# Shaping a minibinder around a leucine on a DUF5405 protein

A leucine at the start of a helix is the landmark of this site, with other hydrophobic side chains, lysines and arginines around it. It belongs to our target, a DUF5405 domain-containing protein from Desulfitobacterium, of which the sequence here may be a single domain.

Target sequence: MRIDINEKYCITSDEYQYILNTKFVSNGKKTKGQEELKVVAYCSDLNHCLKELVKRQIRESDCISLRDVVKRIEEIRSEINRTINF

Starting binder, 83 residues: HHRIRFSDLSPRQQRLFRRVVDRVIDRLIGPILHGKSKKELLKIAEEVIREIREDLKKLRDPLLERFFEQNAIELREGIRELN

Computed backbone of the complex, before any changes:
């Protein structure tokens, strides 16, 4: 199972864990970039993965406005809802 | 008039405020994912604001307290702006 959050992050899962990943363009990314995943965190549940994702994105932006935190959480929720509506 | 920016804080104050951000995330991410209404989210926000305010008072750091209160307003506005 895979949930794409945005261009940089996805969540993968098997029967017993969730994995927060970053996406990279692999090998010679000039002309034939293949997507590659790098594990960021192993999580026991989806909520833990999402907390880690939100915290990481906030740190990357160096943005600390609590308004922006709320917007980020809602954006993530929207992307998940679009993905799992199946 | 006086708007405090995160960059106006000392490194120690910045670290403390990052922990404040983490507390807010920890408190709100579940309710948001479970589709709680804006009214319910505002209620939760007021609870976490009160708890953080009480803890910040113990530090006796007026600049950090004022910065937090600015962000408490921002938090409420952010929740009101949700779809």
């Amino acid at each position: 199972m895979r949930i794409d959050i945005n261009e940089k992050y996805c969540i993968t899962s098997d029967e017993y864990q969730y994995i927060l990943n970053t996406k990279f363009v692999s090998n010679g990314k000039k002309t034939k970039g293949q997507e590659e995943l790098k594990v960021v965190a192993y999580c026991s549940d989806l909520n833990h993965c999402l907390k880690e994702l939100v915290k990481r994105q906030i740190r990357e932006s160096d943005c600390i406005s609590l308004r922006d935190v709320v917007k980020r959480i809602e954006e993530i929720r929207s992307e998940i809802n679009r993905t799992i509506n199946f | 008039h006086h708007r405090i920016r995160f960059s106006d804080l000392s490194p120690r104050q910045q670290r403390l405020f990052r922990r404040v951000v983490d507390r807010v995330i920890d408190r709100l991410i579940g309710p948001i994912l479970h589709g709680k209404s804006k009214k319910e989210l505002l209620k939760i926000a007021e609870e976490v604001i009160r708890e953080i305010r009480e803890d910040l008072k113990k530090l006796r750091d007026p600049l950090l307290e004022r910065f937090f209160e600015q962000n408490a307003i921002e938090l409420r506005e952010g929740i009101r702006e949700l779809n």

That leucine, Leu66, meets Val21 and Val24 from the binder's helix 1 and Asn71 and Leu75 from its helix 3. All structures and effects on binding here are computed, so treat them as plausible estimates rather than measurements. Each design is made from, and compared with, the best so far, called the template.

## Design 1: p.Val24Ile/p.Asn71Gly

Binder Val24 and Asn71 both rest against target Leu66, and Asn71 also hydrogen-bonds to its backbone. The variant is predicted to associate about as readily as the template, which stays.

Ile24 keeps its contact, while Gly71 only grazes Leu66. Binder Phe17 now reaches Leu66, and binder Glu74 trades target Arg67 for a hydrogen bond to Ser65. These adjustments may offset the missing asparagine.

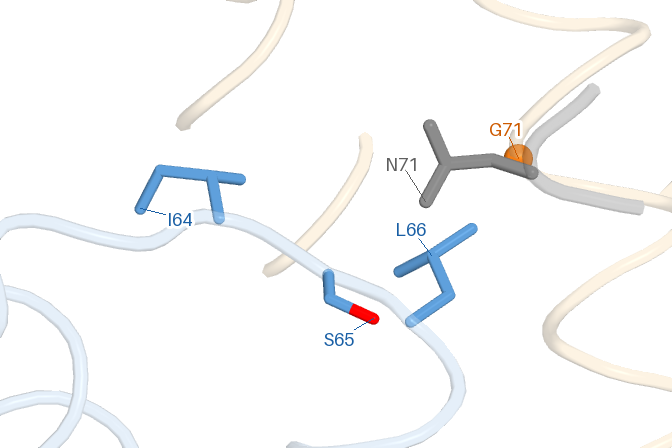
The p.Asn71Gly site beside target Ile64, Ser65 and Leu66, with the old side chain gray, the new residue orange and target residues blue. Throughout, dashed lines are the polar contacts of just the one model drawn; the text goes by what most predictions agree on, which may be fewer bonds.

## Design 2: p.Asp22Asn/p.Val24Ile

In helix 1, Asp22 lies against target Lys55 and forms a salt bridge with Arg59, while Val24 touches Leu66. Should the binder carry both mutations, its affinity is expected to hold steady, so neither is kept.

Both new residues preserve the packing, but neutral Asn22 loses the salt bridge, which suggests that this charge pair contributes little.

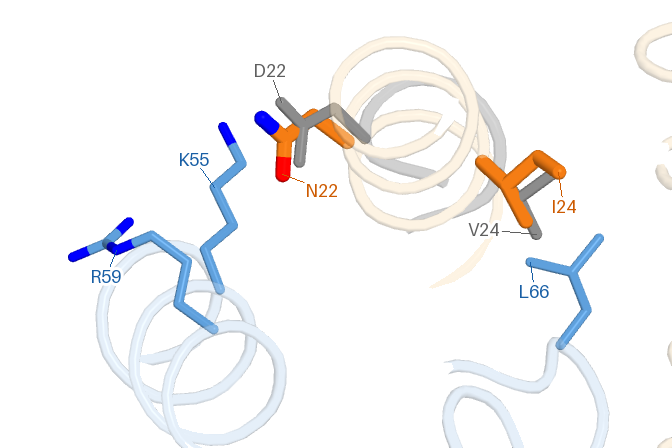
The p.Asp22Asn/p.Val24Ile sites with target Lys55, Arg59 and Leu66.

## Design 3: p.Leu33Ile/p.Leu75Lys

Leu33 in helix 1 contacts target Leu50 and Arg77, and Leu75 in helix 3 contacts Leu66. Modeling suggests that the binder loses a great deal of affinity, and the template stands.

The variant cannot be placed reliably on the target. Putting a charged lysine against Leu66 is a plausible cause, but isoleucine, branched close to the backbone, could also fit poorly.

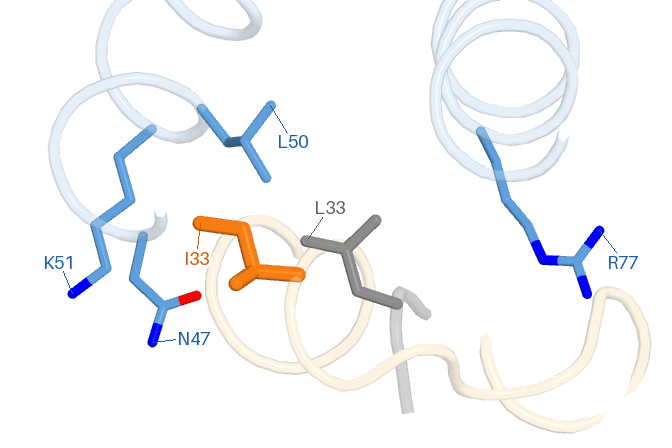
The p.Leu33Ile site with target Asn47, Leu50, Lys51 and Arg77.

## Design 4: p.Gly78Ala

Gly78, in helix 3, only brushes target Arg67 and Val70. According to the prediction, the variant binds better than the template and so replaces it.

Ala78 settles against both residues. Its methyl group probably fills a small gap, and alanine also favors a helix more than glycine does. Helix 1 contacts shift too, with Ile25 moving from target Val54 to Ile58 and Ile29 picking up Val54 and Lys55.

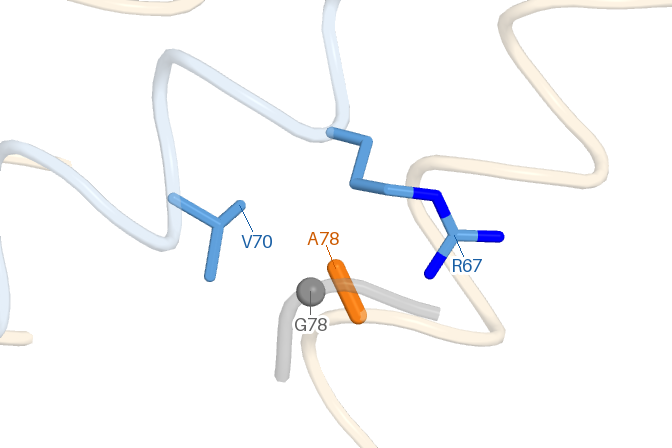
The p.Gly78Ala site with target Arg67 and Val70.

## Design 5: p.Asn71Phe

Binder Asn71 touches target Leu66 and hydrogen-bonds to its backbone. The predicted outcome for engagement of the target is a large loss, so Asn71 stays.

No trustworthy arrangement of the complex emerges. Since glycine is tolerated here in design 1, the lost hydrogen bond seems an insufficient explanation. More likely, the ring has no room beside the target backbone.

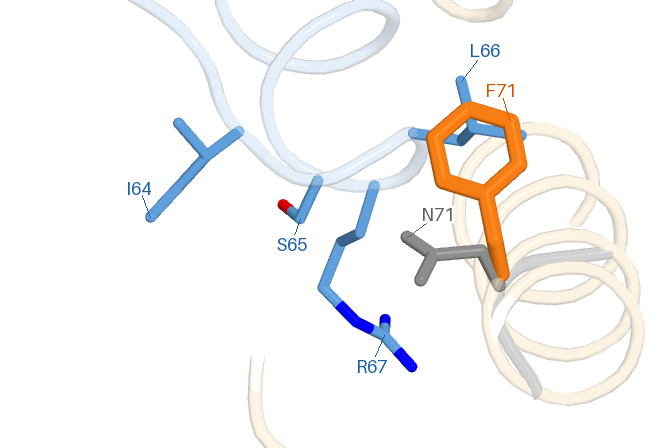
The p.Asn71Phe variant laid onto the template's pose, with target Ile64, Ser65, Leu66 and Arg67.

## Design 6: p.Val21Met

In the current template, Val21 of helix 1 scarcely reaches target Cys63, Leu66 and Val69. The variant is computed to associate about as readily as the template and is set aside.

The longer methionine lies along target Cys63, Ile64, Ser65, Leu66 and Val69, and binder Asn71 gains contact with Ser65. The contacts do not explain why this extra packing brings no benefit.

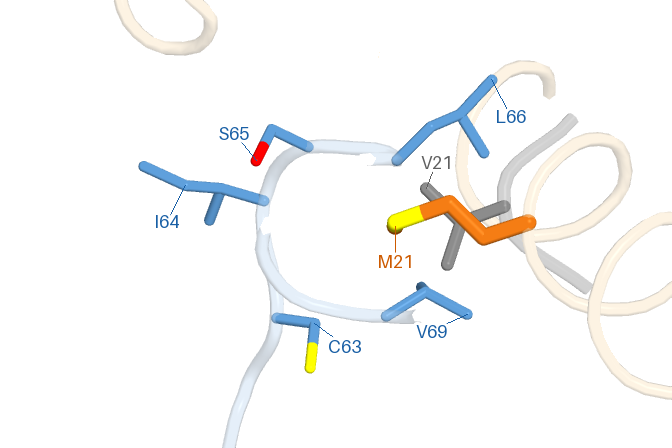
The p.Val21Met site with target Cys63, Ile64, Ser65, Leu66 and Val69.

## Design 7: p.Gly30Met/p.Phe67Val

Gly30 in helix 1 makes only glancing contact with target Lys51, as does Phe67 in helix 3 with Ile64. With both mutations, the binder's affinity is expected to rise, and both enter the template.

Met30 lies against target Asn47 and Lys51, whereas Val67 has no lasting target contact. Binder Val21 also closes on Leu66. Methionine may help by covering the hydrocarbon stem of the lysine, though this pair cannot apportion the credit.

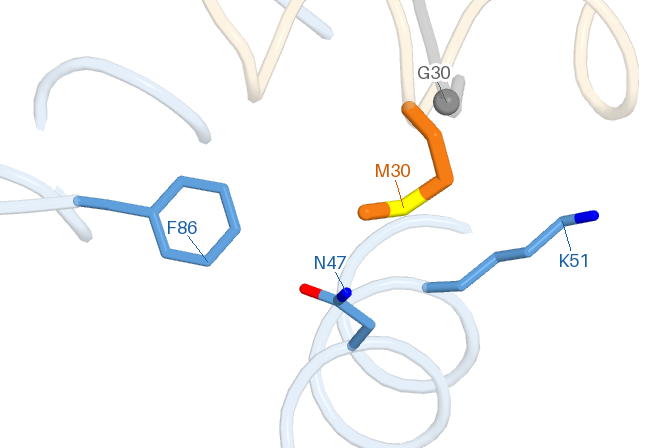
The p.Gly30Met site with target Asn47, Lys51 and Phe86.

## Design 8: p.Asp26Gln/p.Ile32Asn

On helix 1, Asp26 forms a salt bridge with target Lys55, and Ile32 leans on Ile73. Modeling suggests that the binder loses affinity, so the pair is dropped.

Gln26 touches Lys55 without pairing charges. Asn32 still meets Ile73 and adds a hydrogen bond to target Glu74. The cost could come from the lost salt bridge, from a polar group beside Ile73, or from both.

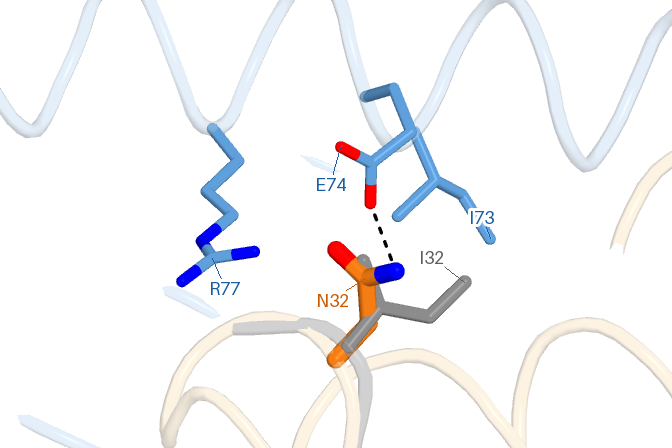
The p.Ile32Asn site with target Ile73, Glu74 and Arg77.

## Design 9: p.His34Lys/p.Asn71Gln

His34 in helix 1 rests on target Phe86, while Asn71 holds the backbone of Leu66. According to the prediction, the variant binds much like the template, which is retained.

Lys34 still contacts Phe86, and Gln71 reproduces both the packing and the hydrogen bond at Leu66. A slightly longer amide can apparently do the same job.

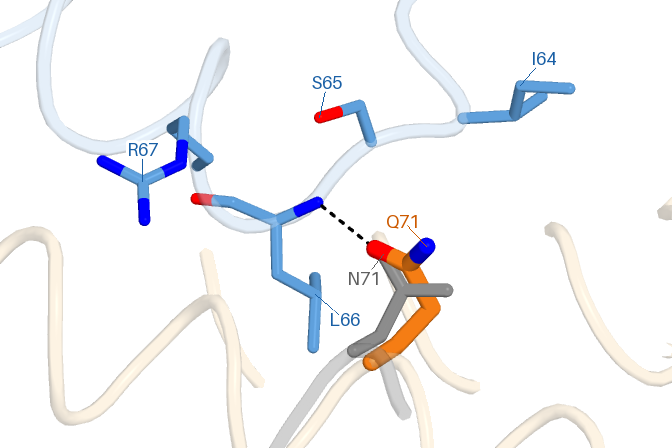
The p.Asn71Gln site with target Ile64, Ser65, Leu66 and Arg67.

## Design 10: p.Leu28Met/p.Ile32Gln

Leu28 in helix 1 skims target Val70 and Ile73, and Ile32 sits against Ile73. The computed outcome for engagement is essentially no change, and neither mutation is carried forward.

Met28 remains peripheral. Gln32 contacts target Val70 and Ile73 and makes hydrogen bonds involving Val70, Glu74 and Arg77. Those bonds may only repay the cost of stripping water from the polar groups.

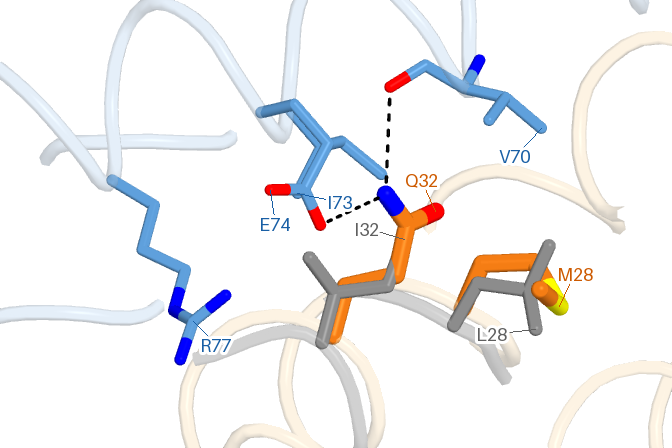
The p.Leu28Met/p.Ile32Gln sites with target Val70, Ile73, Glu74 and Arg77.

## Design 11: p.Met30Ser

Binder Met30 covers target Asn47 and Lys51. The serine variant is predicted to associate less readily than the template, so methionine stays.

Ser30 hardly reaches Asn47, and other helix 1 contacts rearrange, with binder Arg18 losing its salt bridge to target Asp62. This single mutation shows that position 30 matters in the model, probably because a long side chain is needed to span the gap.

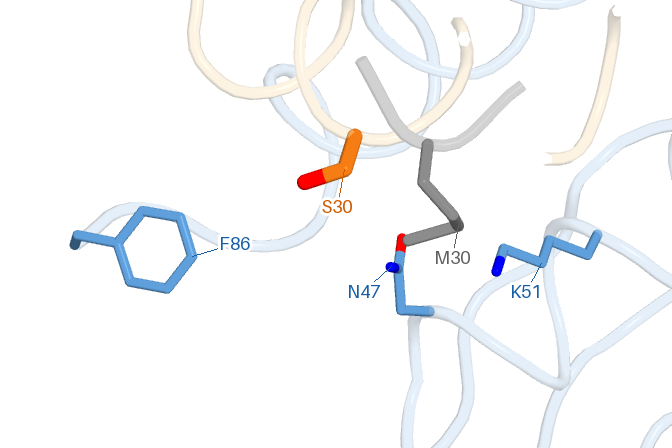
The p.Met30Ser site with target Asn47, Lys51 and Phe86.

## Design 12: p.Met30Gly/p.His34Lys

Binder Met30 contacts target Asn47 and Lys51, and His34, one turn along, contacts Phe86. Should the binder carry this pair, its predicted affinity falls, and the template is unchanged.

Gly30 merely grazes Lys51, and Lys34 leaves Phe86 for a faint touch on Asn47. Given designs 9 and 11, removing methionine is the likelier cause, though lysine may contribute in this setting.

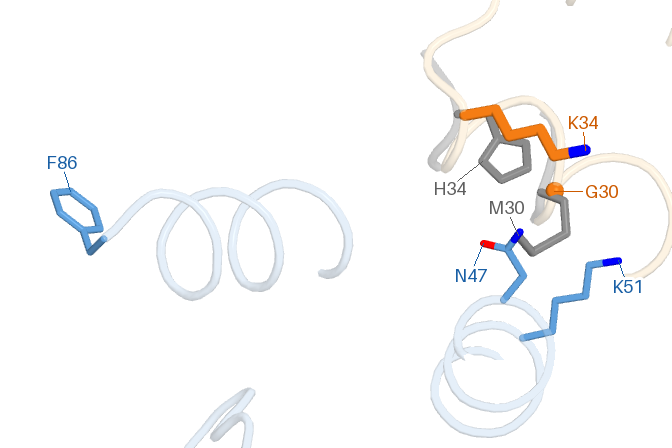
The p.Met30Gly/p.His34Lys sites with target Asn47, Lys51 and Phe86.

## Design 13: p.Leu28Phe/p.Ile32Arg

Binder Leu28 lies at the fringe of target Val70 and Ile73, while Ile32 presses on Ile73. Modeling points to a loss of affinity, and both mutations are left behind.

Phe28 makes little contact. Arg32 meets target Ile73 and Arg77 and forms a salt bridge with Glu74, but its positive charge sits close to that of Arg77. Repulsion may outweigh the bridge, although the bulkier Phe28 cannot be ruled out.

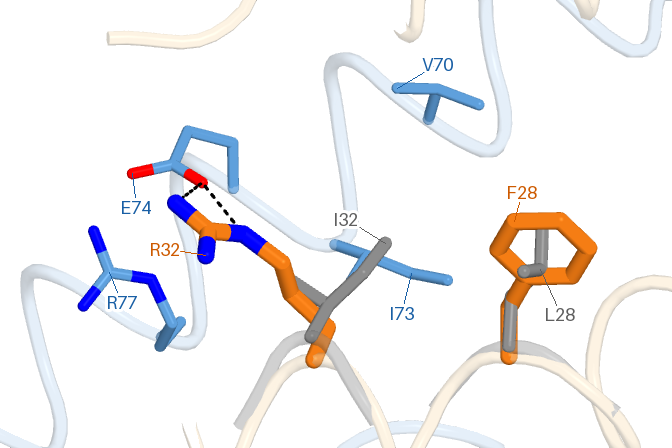
The p.Leu28Phe/p.Ile32Arg sites with target Val70, Ile73, Glu74 and Arg77.

## Design 14: p.Val21Met/p.Ile25Ala

Val21 contacts target Leu66, and Ile25, one turn along helix 1, contacts Ile58 and Val69. According to the prediction, this variant binds better and becomes the template.

Met21 stretches along target Cys63 through Leu66 and onto Val69, while Ala25 only brushes Ile58, Val69 and Ile73. Binder Asp26 gains a salt bridge and a backbone hydrogen bond with target Lys51, and Ile29 reaches Ile58, though binder Arg18 and Leu33 lose Asp62 and Val54, respectively.

Methionine alone makes no difference on the earlier template of design 6, so a smaller neighbor may give it room or let the helix settle. Ala25 is not tested alone, so this cooperation remains an inference.

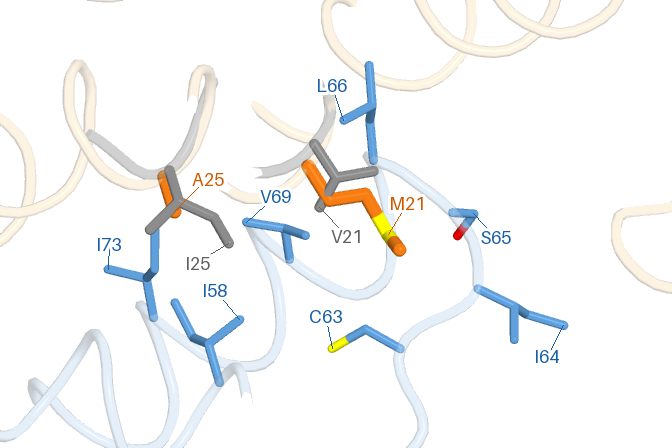
The p.Val21Met/p.Ile25Ala sites with target Ile58, Cys63 through Leu66, Val69 and Ile73.

## Design 15: p.Leu33Phe/p.Asn83Glu

Binder Leu33 now sits against target Arg77, Ile80 and Phe86. Asn83, in the binder's terminal loop, hydrogen-bonds with target Glu74 and Arg77. The predicted outcome for engagement is a loss, so the template stays.

Phe33 spreads over target Val54, Ile73, Ile76, Arg77 and Ile80, but binder Asp26, Ile29 and Ile32 lose contacts, and Glu83 has no stable partner. The ring may displace helix 1, or target Glu74 may repel the new glutamate.

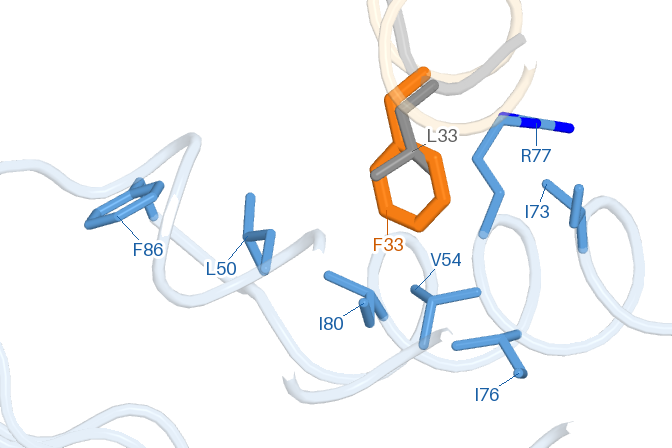
The p.Leu33Phe site with target Leu50, Val54, Ile73, Ile76, Arg77, Ile80 and Phe86.

## Design 16: p.Val24Leu/p.Glu81Gln

Binder Val24 touches target Leu66, and Glu81 in helix 3 forms a salt bridge with Arg67. The variant is expected to associate about as readily as the template and is not adopted.

Leu24 reaches both Leu66 and Val69, while Gln81 disengages and binder Asn83 loses its hydrogen bonds to target Glu74. Added packing may balance the lost polar contacts.

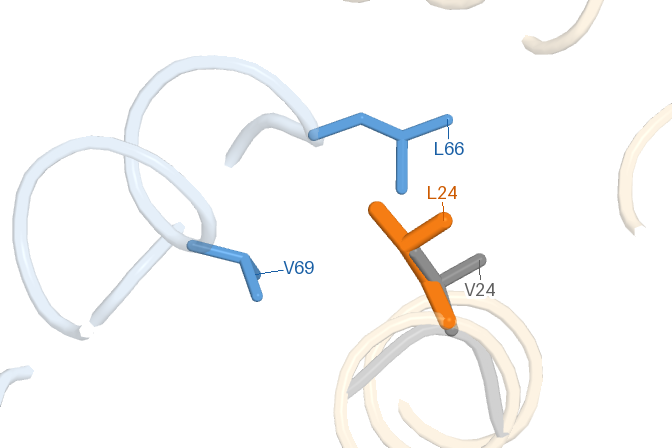
The p.Val24Leu site with target Leu66 and Val69.

## The resulting binder

The best overall is design 14, carrying p.Val21Met/p.Ile25Ala/p.Gly30Met/p.Phe67Val/p.Gly78Ala. It is predicted to bind far better than the starting binder, and its interface is modeled with confidence.

Final sequence: HHRIRFSDLSPRQQRLFRRVMDRVADRLIMPILHGKSKKELLKIAEEVIREIREDLKKLRDPLLERVFEQNAIELREAIRELN

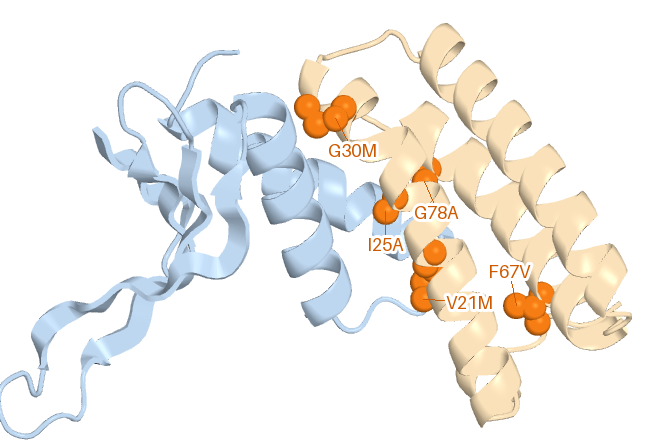
The whole final complex, with the target pale blue, the binder pale orange and side chains that differ from the start as orange spheres.

## What this target wants from a binder

The predictions favor hydrophobic cover for target Leu66, supplied by binder Met21, Val24 and Leu75, with isoleucine or leucine also tolerated at 24. Binder position 71 suits an amide that can hydrogen-bond to the Leu66 backbone. Glycine is tolerated there in a paired change, but phenylalanine is strongly disfavored.

Along helix 1, they favor long Met21 paired with small Ala25, and methionine over serine or glycine at 30, facing target Asn47 and Lys51. Aliphatic Ile29, Ile32 and Leu33 continue the packing across target Val54, Ile73 and Ile80. On helix 3, alanine is preferred to glycine at 78. Acidic binder residues meet the basic rim, Asp26 at Lys51 and Lys55, and Glu77 and Glu81 at Arg67, although the salt bridges from positions 22 and 81 appear dispensable.

On the less certain evidence of paired mutations, the predictions argue against lysine at binder position 75, asparagine or arginine at 32, isoleucine or phenylalanine at 33, glutamine at 26 and glutamate at 83. They favor side chains that fit both the target and their own neighbors, since extra contacts alone often bring no predicted gain.